# Antibody Fv designs against a Lachnoclostridium ubiquitin-like domain

The target was a ubiquitin-like domain-containing protein from Lachnoclostridium sp. An196, possibly just one domain of it.

Target sequence: MDEKMMQRTERGIEMILAEIDVPAMGSKYDVRLDENTPVAQILEELGSFLIPGKEEQNLWLCSYDYERILPFDRTLWQTGIGDGARLLLV

Starting Fv: VH: QVQLQQSGAELMNPGASVKISCKSTGYTFKYSIIEWVKQRPGHGLEWMGEIFLALGFINHNEKFKGKAIFTADASSNTAYMELSSLTSEDSAVYYCARKEAGNPILIDYWGQGTLVTVSA VL: DVLMTQTPLSLPVSLGDQASISCRSSQTFLYSNVNNRLEWYLQKPGQSPKLLIYKVSNRASGVPDRVSGSGSGTDFTLKISRVEAEDLGVYYCFQSLSRTYTFGGGTKLEIK

Predicted starting complex, target first:
Amino acid sequence: MDEKMMQRTERGIEMILAEIDVPAMGSKYDVRLDENTPVAQILEELGSFLIPGKEEQNLWLCSYDYERILPFDRTLWQTGIGDGARLLLV
Amino acid sequence: QVQLQQSGAELMNPGASVKISCKSTGYTFKYSIIEWVKQRPGHGLEWMGEIFLALGFINHNEKFKGKAIFTADASSNTAYMELSSLTSEDSAVYYCARKEAGNPILIDYWGQGTLVTVSA
Amino acid sequence: DVLMTQTPLSLPVSLGDQASISCRSSQTFLYSNVNNRLEWYLQKPGQSPKLLIYKVSNRASGVPDRVSGSGSGTDFTLKISRVEAEDLGVYYCFQSLSRTYTFGGGTKLEIK
């Protein structure tokens, strides 16, 4: 087993890099996301991290690439979202 | 101040198509979402789908895929729902409702409803 | 799809009574407040629905304190502590967390 395989095994989480457009902050952010996390939980984490003090907001995560609102009860993997995704957080 | 004005009642023949409009007036919000809801006589409410007014991003109830098509004209703040191949099952009141994404307070506005009657 | 089962279908009351309406989902909603998208609506005869409660327990603007929501997991409840004439109509619970949003079947709150 080579060192690269051991490092992947030790991480244990499938991560993707996504560009997230956050109009409330006037910026786009490059964010590493666990593709096996439901959208609902991602929204909670992103809202807390990127928009502090706004935990009570109604937030949606959308894909620019698919032109779709992402279902809250699906993982990023289940919605087809992968590395290099362009996302909108509103 | 915000109002949703829907197009008027429609009396339709079986097999026809109808396009219902939902115009949002008052304060304009870029990330407004229009929800479409069906209510048949003697039945409850049924969610059909939603669309971002300005962006055109959608989510469908799979039951209505192929029956209902959602579009929006951002310049006029108007959402549209087109129903095709009408049958008596499509006779209902159709509501639009507006939600504001990204606001700290949920704001929920409803249109007055559009009655669609499909003749037997 | 997530099935939302409301009970009772009809709830006759006298003015001033307490009223309690149950909504049970076929699927658990054990996410945070951002993700607990369970709402209650009131529809009066000949009118459009009106939002009462969002995120399980938050009252919408203009909703009086006598109207409250609670619940977790699969079991949710709307309570009215002292029913007034303006409370009469059909109550719907609604979930917008799953891919397909679903309403409960409705509960008619009416005078005995």

The site spanned a strand surface bearing W60, I69 and V90, loops around N58 and F72, and a helical patch near A40. Binder residues carry H: (heavy) or L: (light), target residues have no prefix, and numbering is sequential along each chain.

All structures and outcomes came from computational prediction, with nothing measured. Each design was built on and compared with the incumbent, the best design up to that point.

## H:L106V/L:R99L

H:L106V/L:R99L reduced predicted binding. The shorter H:V106 scarcely reached N58, which the leucine had rested against. L:L99 kept contact with P71 but lost the backbone hydrogen bond to D73. New hydrogen bonds elsewhere apparently did not compensate.

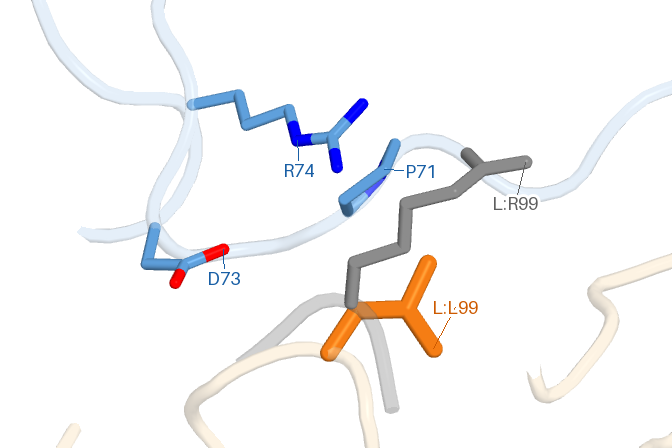
L:R99L near P71, D73 and R74, with the old side chain gray, the new one orange and target residues blue. Throughout, dashed lines are the polar contacts of just the one model drawn; the text follows the consensus of the predictions, so the two can differ.

## H:F57Y/L:L97I

The predicted effect of H:F57Y/L:L97I was strongly negative. H:F57 had lain against C62, Y64, E67 and R68, and L:L97 against F72. The variant could not be placed reliably, leaving it unclear whether the added hydroxyl or the shifted branching was responsible.

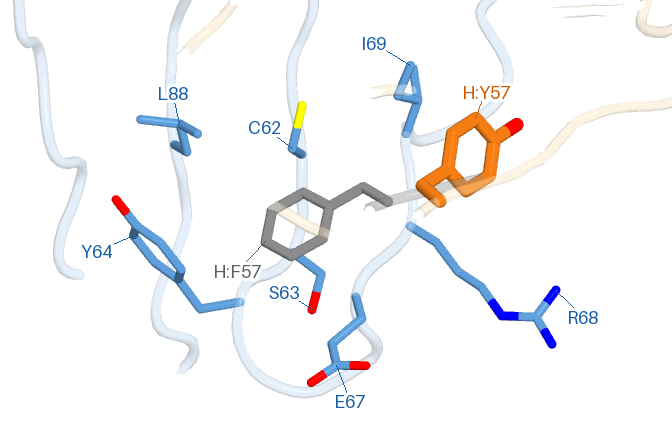
H:F57Y with C62, Y64, E67 and R68.

## H:F57R/L:L97I

H:F57R/L:L97I was predicted to be strongly deleterious. Again, no trustworthy binding mode emerged. Arginine may be a poor replacement for a ring beside R68, but the shared L:L97I could equally explain both results.

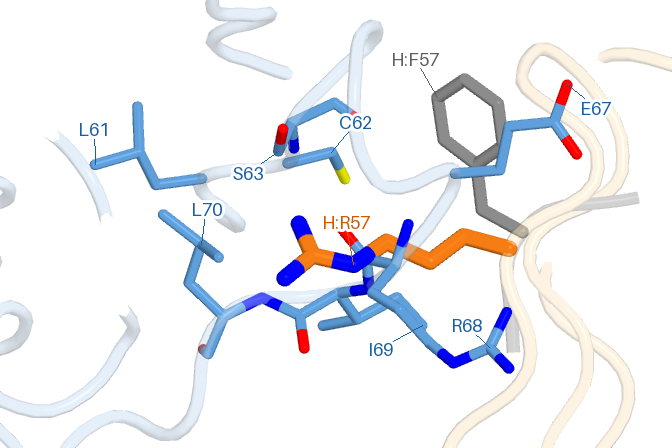
H:F57R laid onto the earlier design's pose, near C62, E67 and R68.

## H:I58V/L:Y31F

Predicted binding was essentially unchanged by H:I58V/L:Y31F. H:V58 lost contact with R68 but kept its main-chain hydrogen bond with I69, suggesting that the backbone mattered more here. L:F31 stayed on P38 and exchanged A40 for Q41.

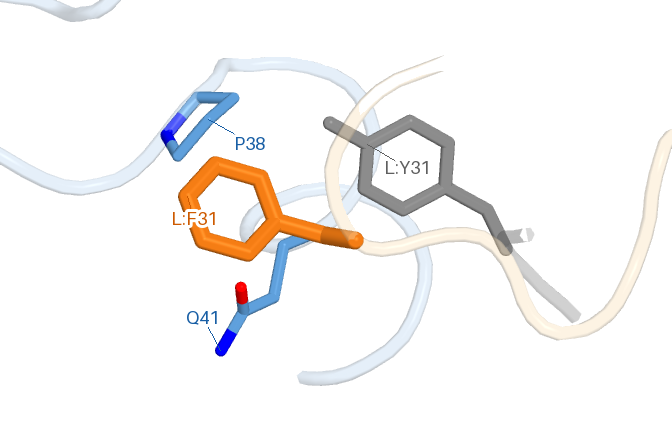
L:Y31F beside P38 and Q41, with the old binder laid onto the new pose.

## H:F52L/H:I58K

With H:F52L/H:I58K, predicted binding improved. In CDR-H2, H:F52 had leaned on I69 and V90, whereas leucine only grazed C62, I69 and L88. H:K58 gave up contact with R68 but hydrogen-bonded backbone to backbone with E67 as well as I69. Closer pairing with this target strand may explain the gain, though neither substitution was tested alone. This design became the incumbent.

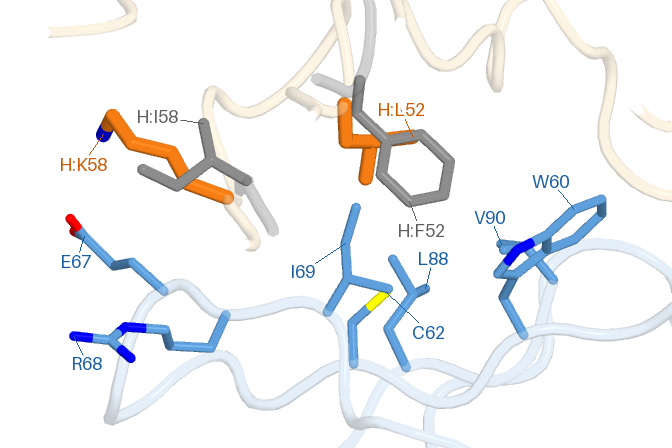
H:I58K and H:F52L near E67, R68, I69, L88 and V90.

## H:Y31H/L:L97Y

H:Y31H/L:L97Y was predicted to be neutral. Histidine preserved the contacts with P23 and V90. L:Y97 reached beyond F72 to A40 and D73, while L:Y31 lost A40, so the larger ring may simply have redistributed contact.

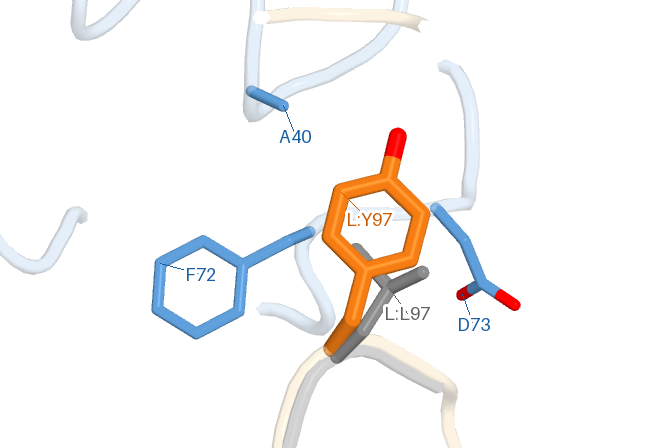
L:L97Y with A40, F72 and D73.

## L:Q27I/L:R37P

L:Q27I/L:R37P had a negative predicted effect. L:I27 lost the glutamine's marginal contact with D73. L:P37 still touched F72 but could not reproduce the arginine's hydrogen bond to the L59 backbone. H:N103 also lost its bond to N58, and proline may have distorted CDR-L1.

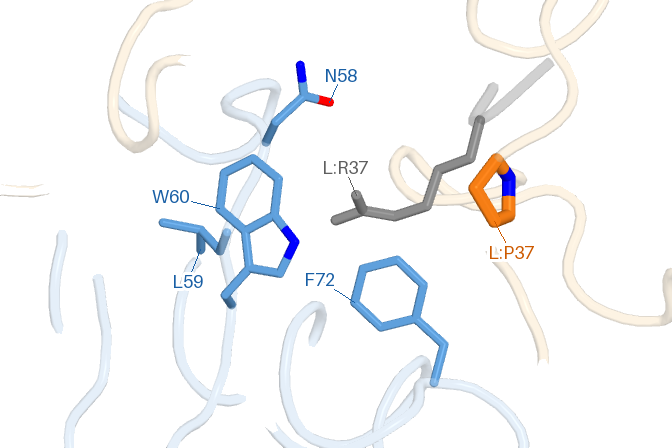
L:R37P near N58, L59, W60 and F72.

## H:E50V/L:R99K

H:E50V/L:R99K left predicted binding about the same. H:V50 touched W60 in addition to I69, plausibly suiting that nonpolar surface. L:K99 kept P71 and no longer sat against the like-charged R74. Any benefit may have been offset as H:A101 lost W60 and V90 and H:K58 lost its E67 bond.

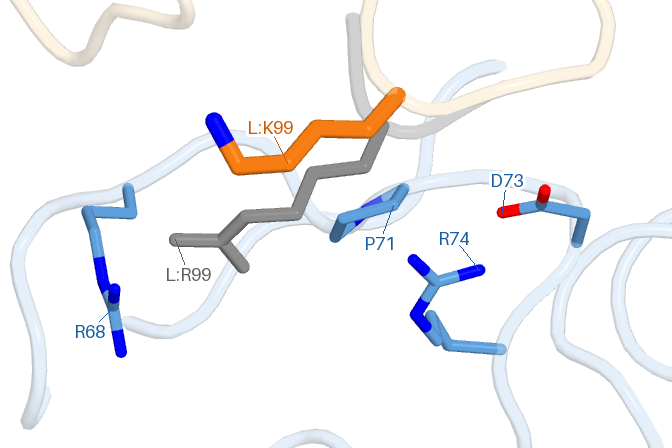
L:R99K with R68, P71, D73 and R74.

## H:L52A/H:G102A

Predicted binding fell sharply with H:L52A/H:G102A. H:A52 retained only a faint contact with I69. In CDR-H3, H:A102 lost the glycine's main-chain bond with N58, and neighboring H:A101 left W60 and V90. The loop may need glycine's flexibility, although the truncation at H:52 could also have contributed.

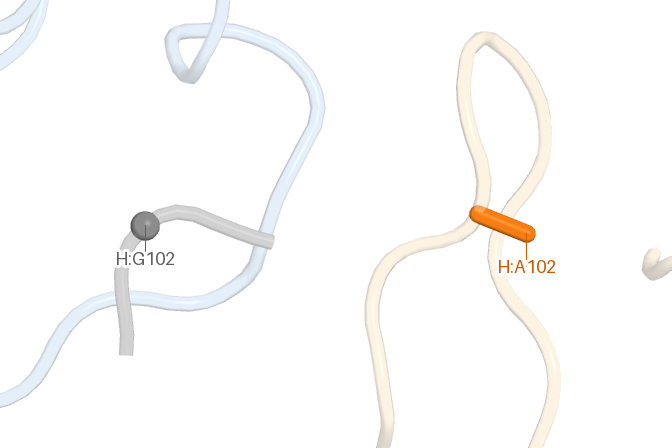
H:G102A with the old binder laid onto the new pose and no target residue close enough to draw.

## H:L106F/L:R99K

The predicted effect of H:L106F/L:R99K was neutral. Phenylalanine met N58 as leucine had, with no new partner for its extra bulk. L:K99 contacted P71 and R74 and formed a backbone hydrogen bond to D73, without evident benefit.

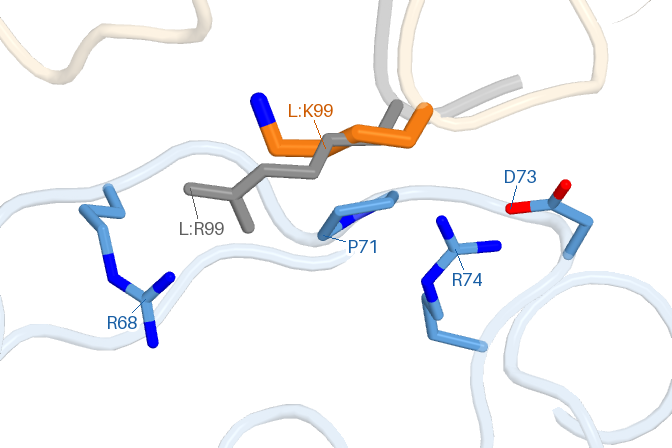
L:R99K beside P71, D73 and R74.

## L:R37M/L:R99Y

L:R37M/L:R99Y made no appreciable difference to predicted binding. Methionine lost both the L59 hydrogen bond and the F72 contact. L:Y99 lay against P71 and R74 without the arginine's like charge, and its backbone bonded to D73. A loss and a gain may have canceled.

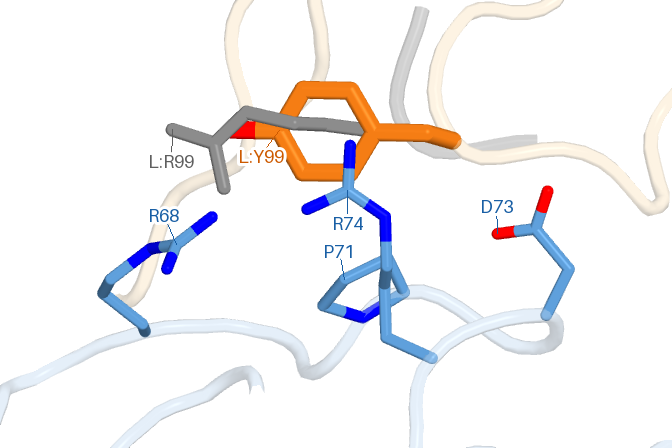
L:R99Y with R68, P71, D73 and R74.

## L:N36T/L:S96D

L:N36T/L:S96D was neutral in the prediction. Neither residue at L:36 engaged the target consistently. L:S96 had only brushed F72, whereas aspartate hydrogen-bonded to W60. However, H:A101 lost W60, perhaps balancing the new bond.

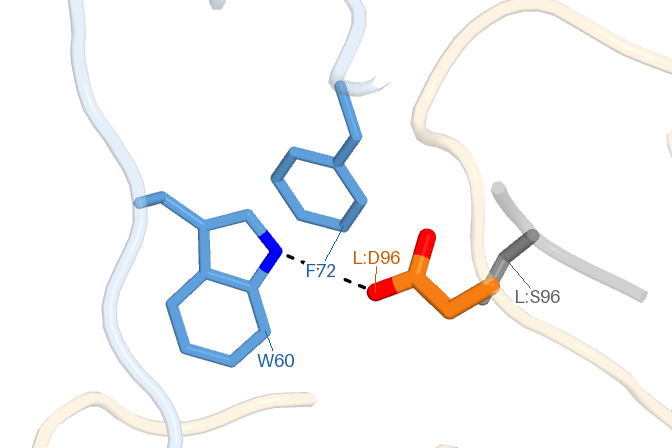
L:S96D near W60 and F72.

## H:N103R/L:R99Y

H:N103R/L:R99Y was predicted to be beneficial. H:R103 kept the asparagine's backbone hydrogen bond to N58 and added a main-chain pairing with it. L:Y99 again removed the like charge beside R74 and bonded to D73 through its backbone. Nearby, L:S96 settled against F72 and L:Y101 bonded to the F72 backbone. Both target loops thus appeared better held, though the credit could not be divided. This design became the incumbent, retaining H:F52L/H:I58K.

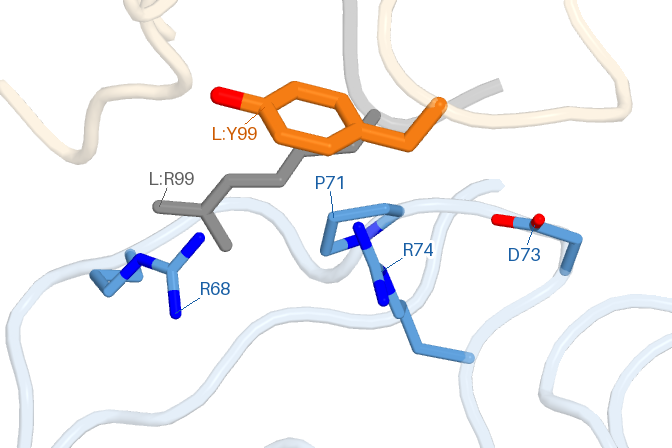
L:R99Y beside P71, D73 and R74.

## H:L55K/H:E100D

Predicted binding was reduced by H:L55K/H:E100D. Lysine lay against Y64, which the leucine had only skimmed along with L88. H:D100 remained as marginal to W60 as the glutamate. The cost may have been indirect, since contacts from H:N59 to I69, H:K99 to W60 and L:S96 to F72 disappeared.

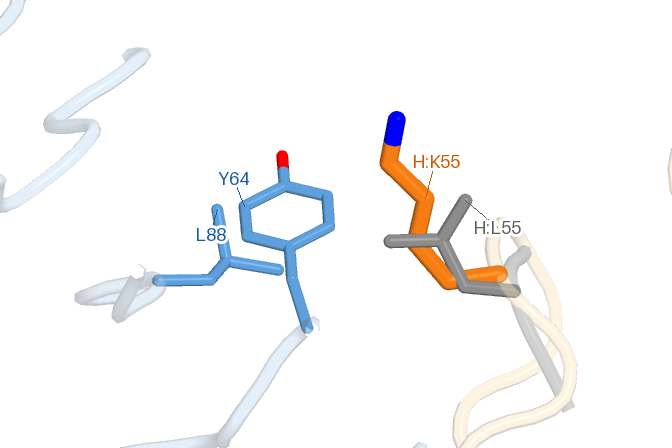
H:L55K near Y64 and L88.

## L:V34G/L:Y99F

After L:V34G/L:Y99F, predicted binding was about unchanged. Glycine gave up the valine's contact with Q41. L:F99 preserved the P71 and R74 contacts and the D73 backbone bond, suggesting that the tyrosine hydroxyl was dispensable.

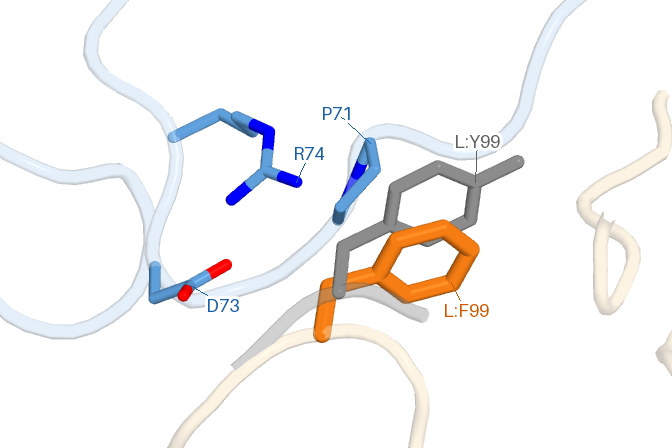
L:Y99F with P71, D73 and R74.

## H:F57S/L:Y101I

H:F57S/L:Y101I had a large negative predicted effect, and the binder shifted. Serine kept E67 and R68 but lost C62 and Y64. L:I101 lost both the tyrosine's contact with F72 and its hydrogen bond to that backbone. H:K58 also lost its I69 bond. Either missing ring could have loosened the interface.

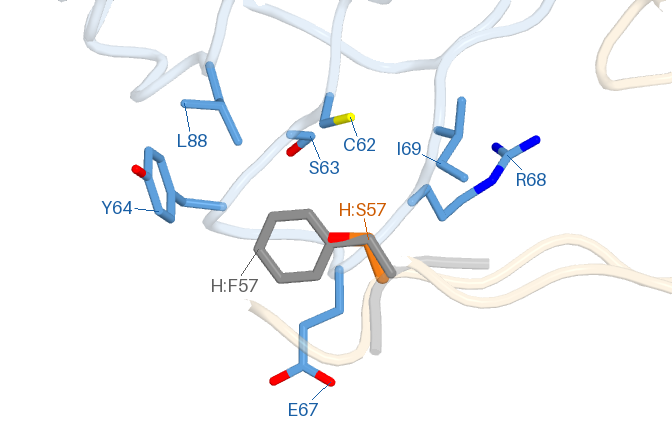
H:F57S near C62, Y64, E67 and R68.

## Final design and target preferences

The best design carried H:F52L/H:I58K/H:N103R/L:R99Y. Its predicted binding was far better than that of the starting Fv, and its interface was modeled with confidence.

Final Fv: VH: QVQLQQSGAELMNPGASVKISCKSTGYTFKYSIIEWVKQRPGHGLEWMGEILLALGFKNHNEKFKGKAIFTADASSNTAYMELSSLTSEDSAVYYCARKEAGRPILIDYWGQGTLVTVSA VL: DVLMTQTPLSLPVSLGDQASISCRSSQTFLYSNVNNRLEWYLQKPGQSPKLLIYKVSNRASGVPDRVSGSGSGTDFTLKISRVEAEDLGVYYCFQSLSYTYTFGGGTKLEIK

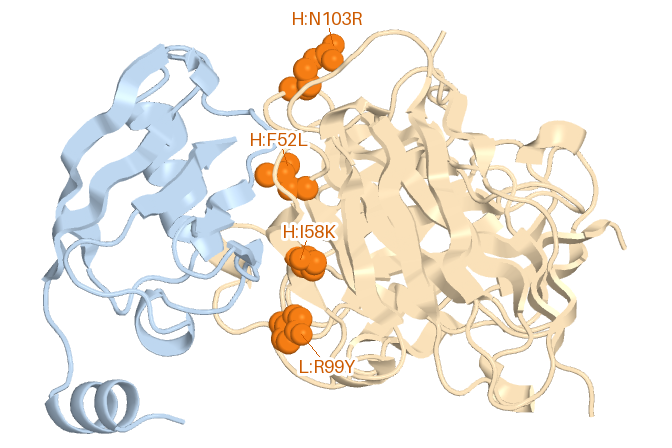
The final complex, with the target pale blue, the binder pale orange and side chains that differ from the start as orange spheres.

The predictions favored main-chain hydrogen bonding at three places: H:K58 with E67 and I69, H:G102 and H:R103 with N58, and CDR-L3 with D73. Between these, H:I33, H:L52 and H:A101 supplied nonpolar side chains to the W60, I69 and V90 surface. They also favored aromatic rings at H:57 against C62 and Y64, at L:101 against F72, and at L:99 against P71 and R74, where tyrosine or phenylalanine served. H:31, H:50, L:31 and L:34 appeared more tolerant.

Because substitutions came in pairs, the cautions are tentative. The predictions argued most strongly against replacing H:F57, L:Y101 or H:G102, shrinking H:52 to alanine, or placing isoleucine at L:97. Proline at L:37 and the pairs H:L106V/L:R99L and H:L55K/H:E100D were also disfavored.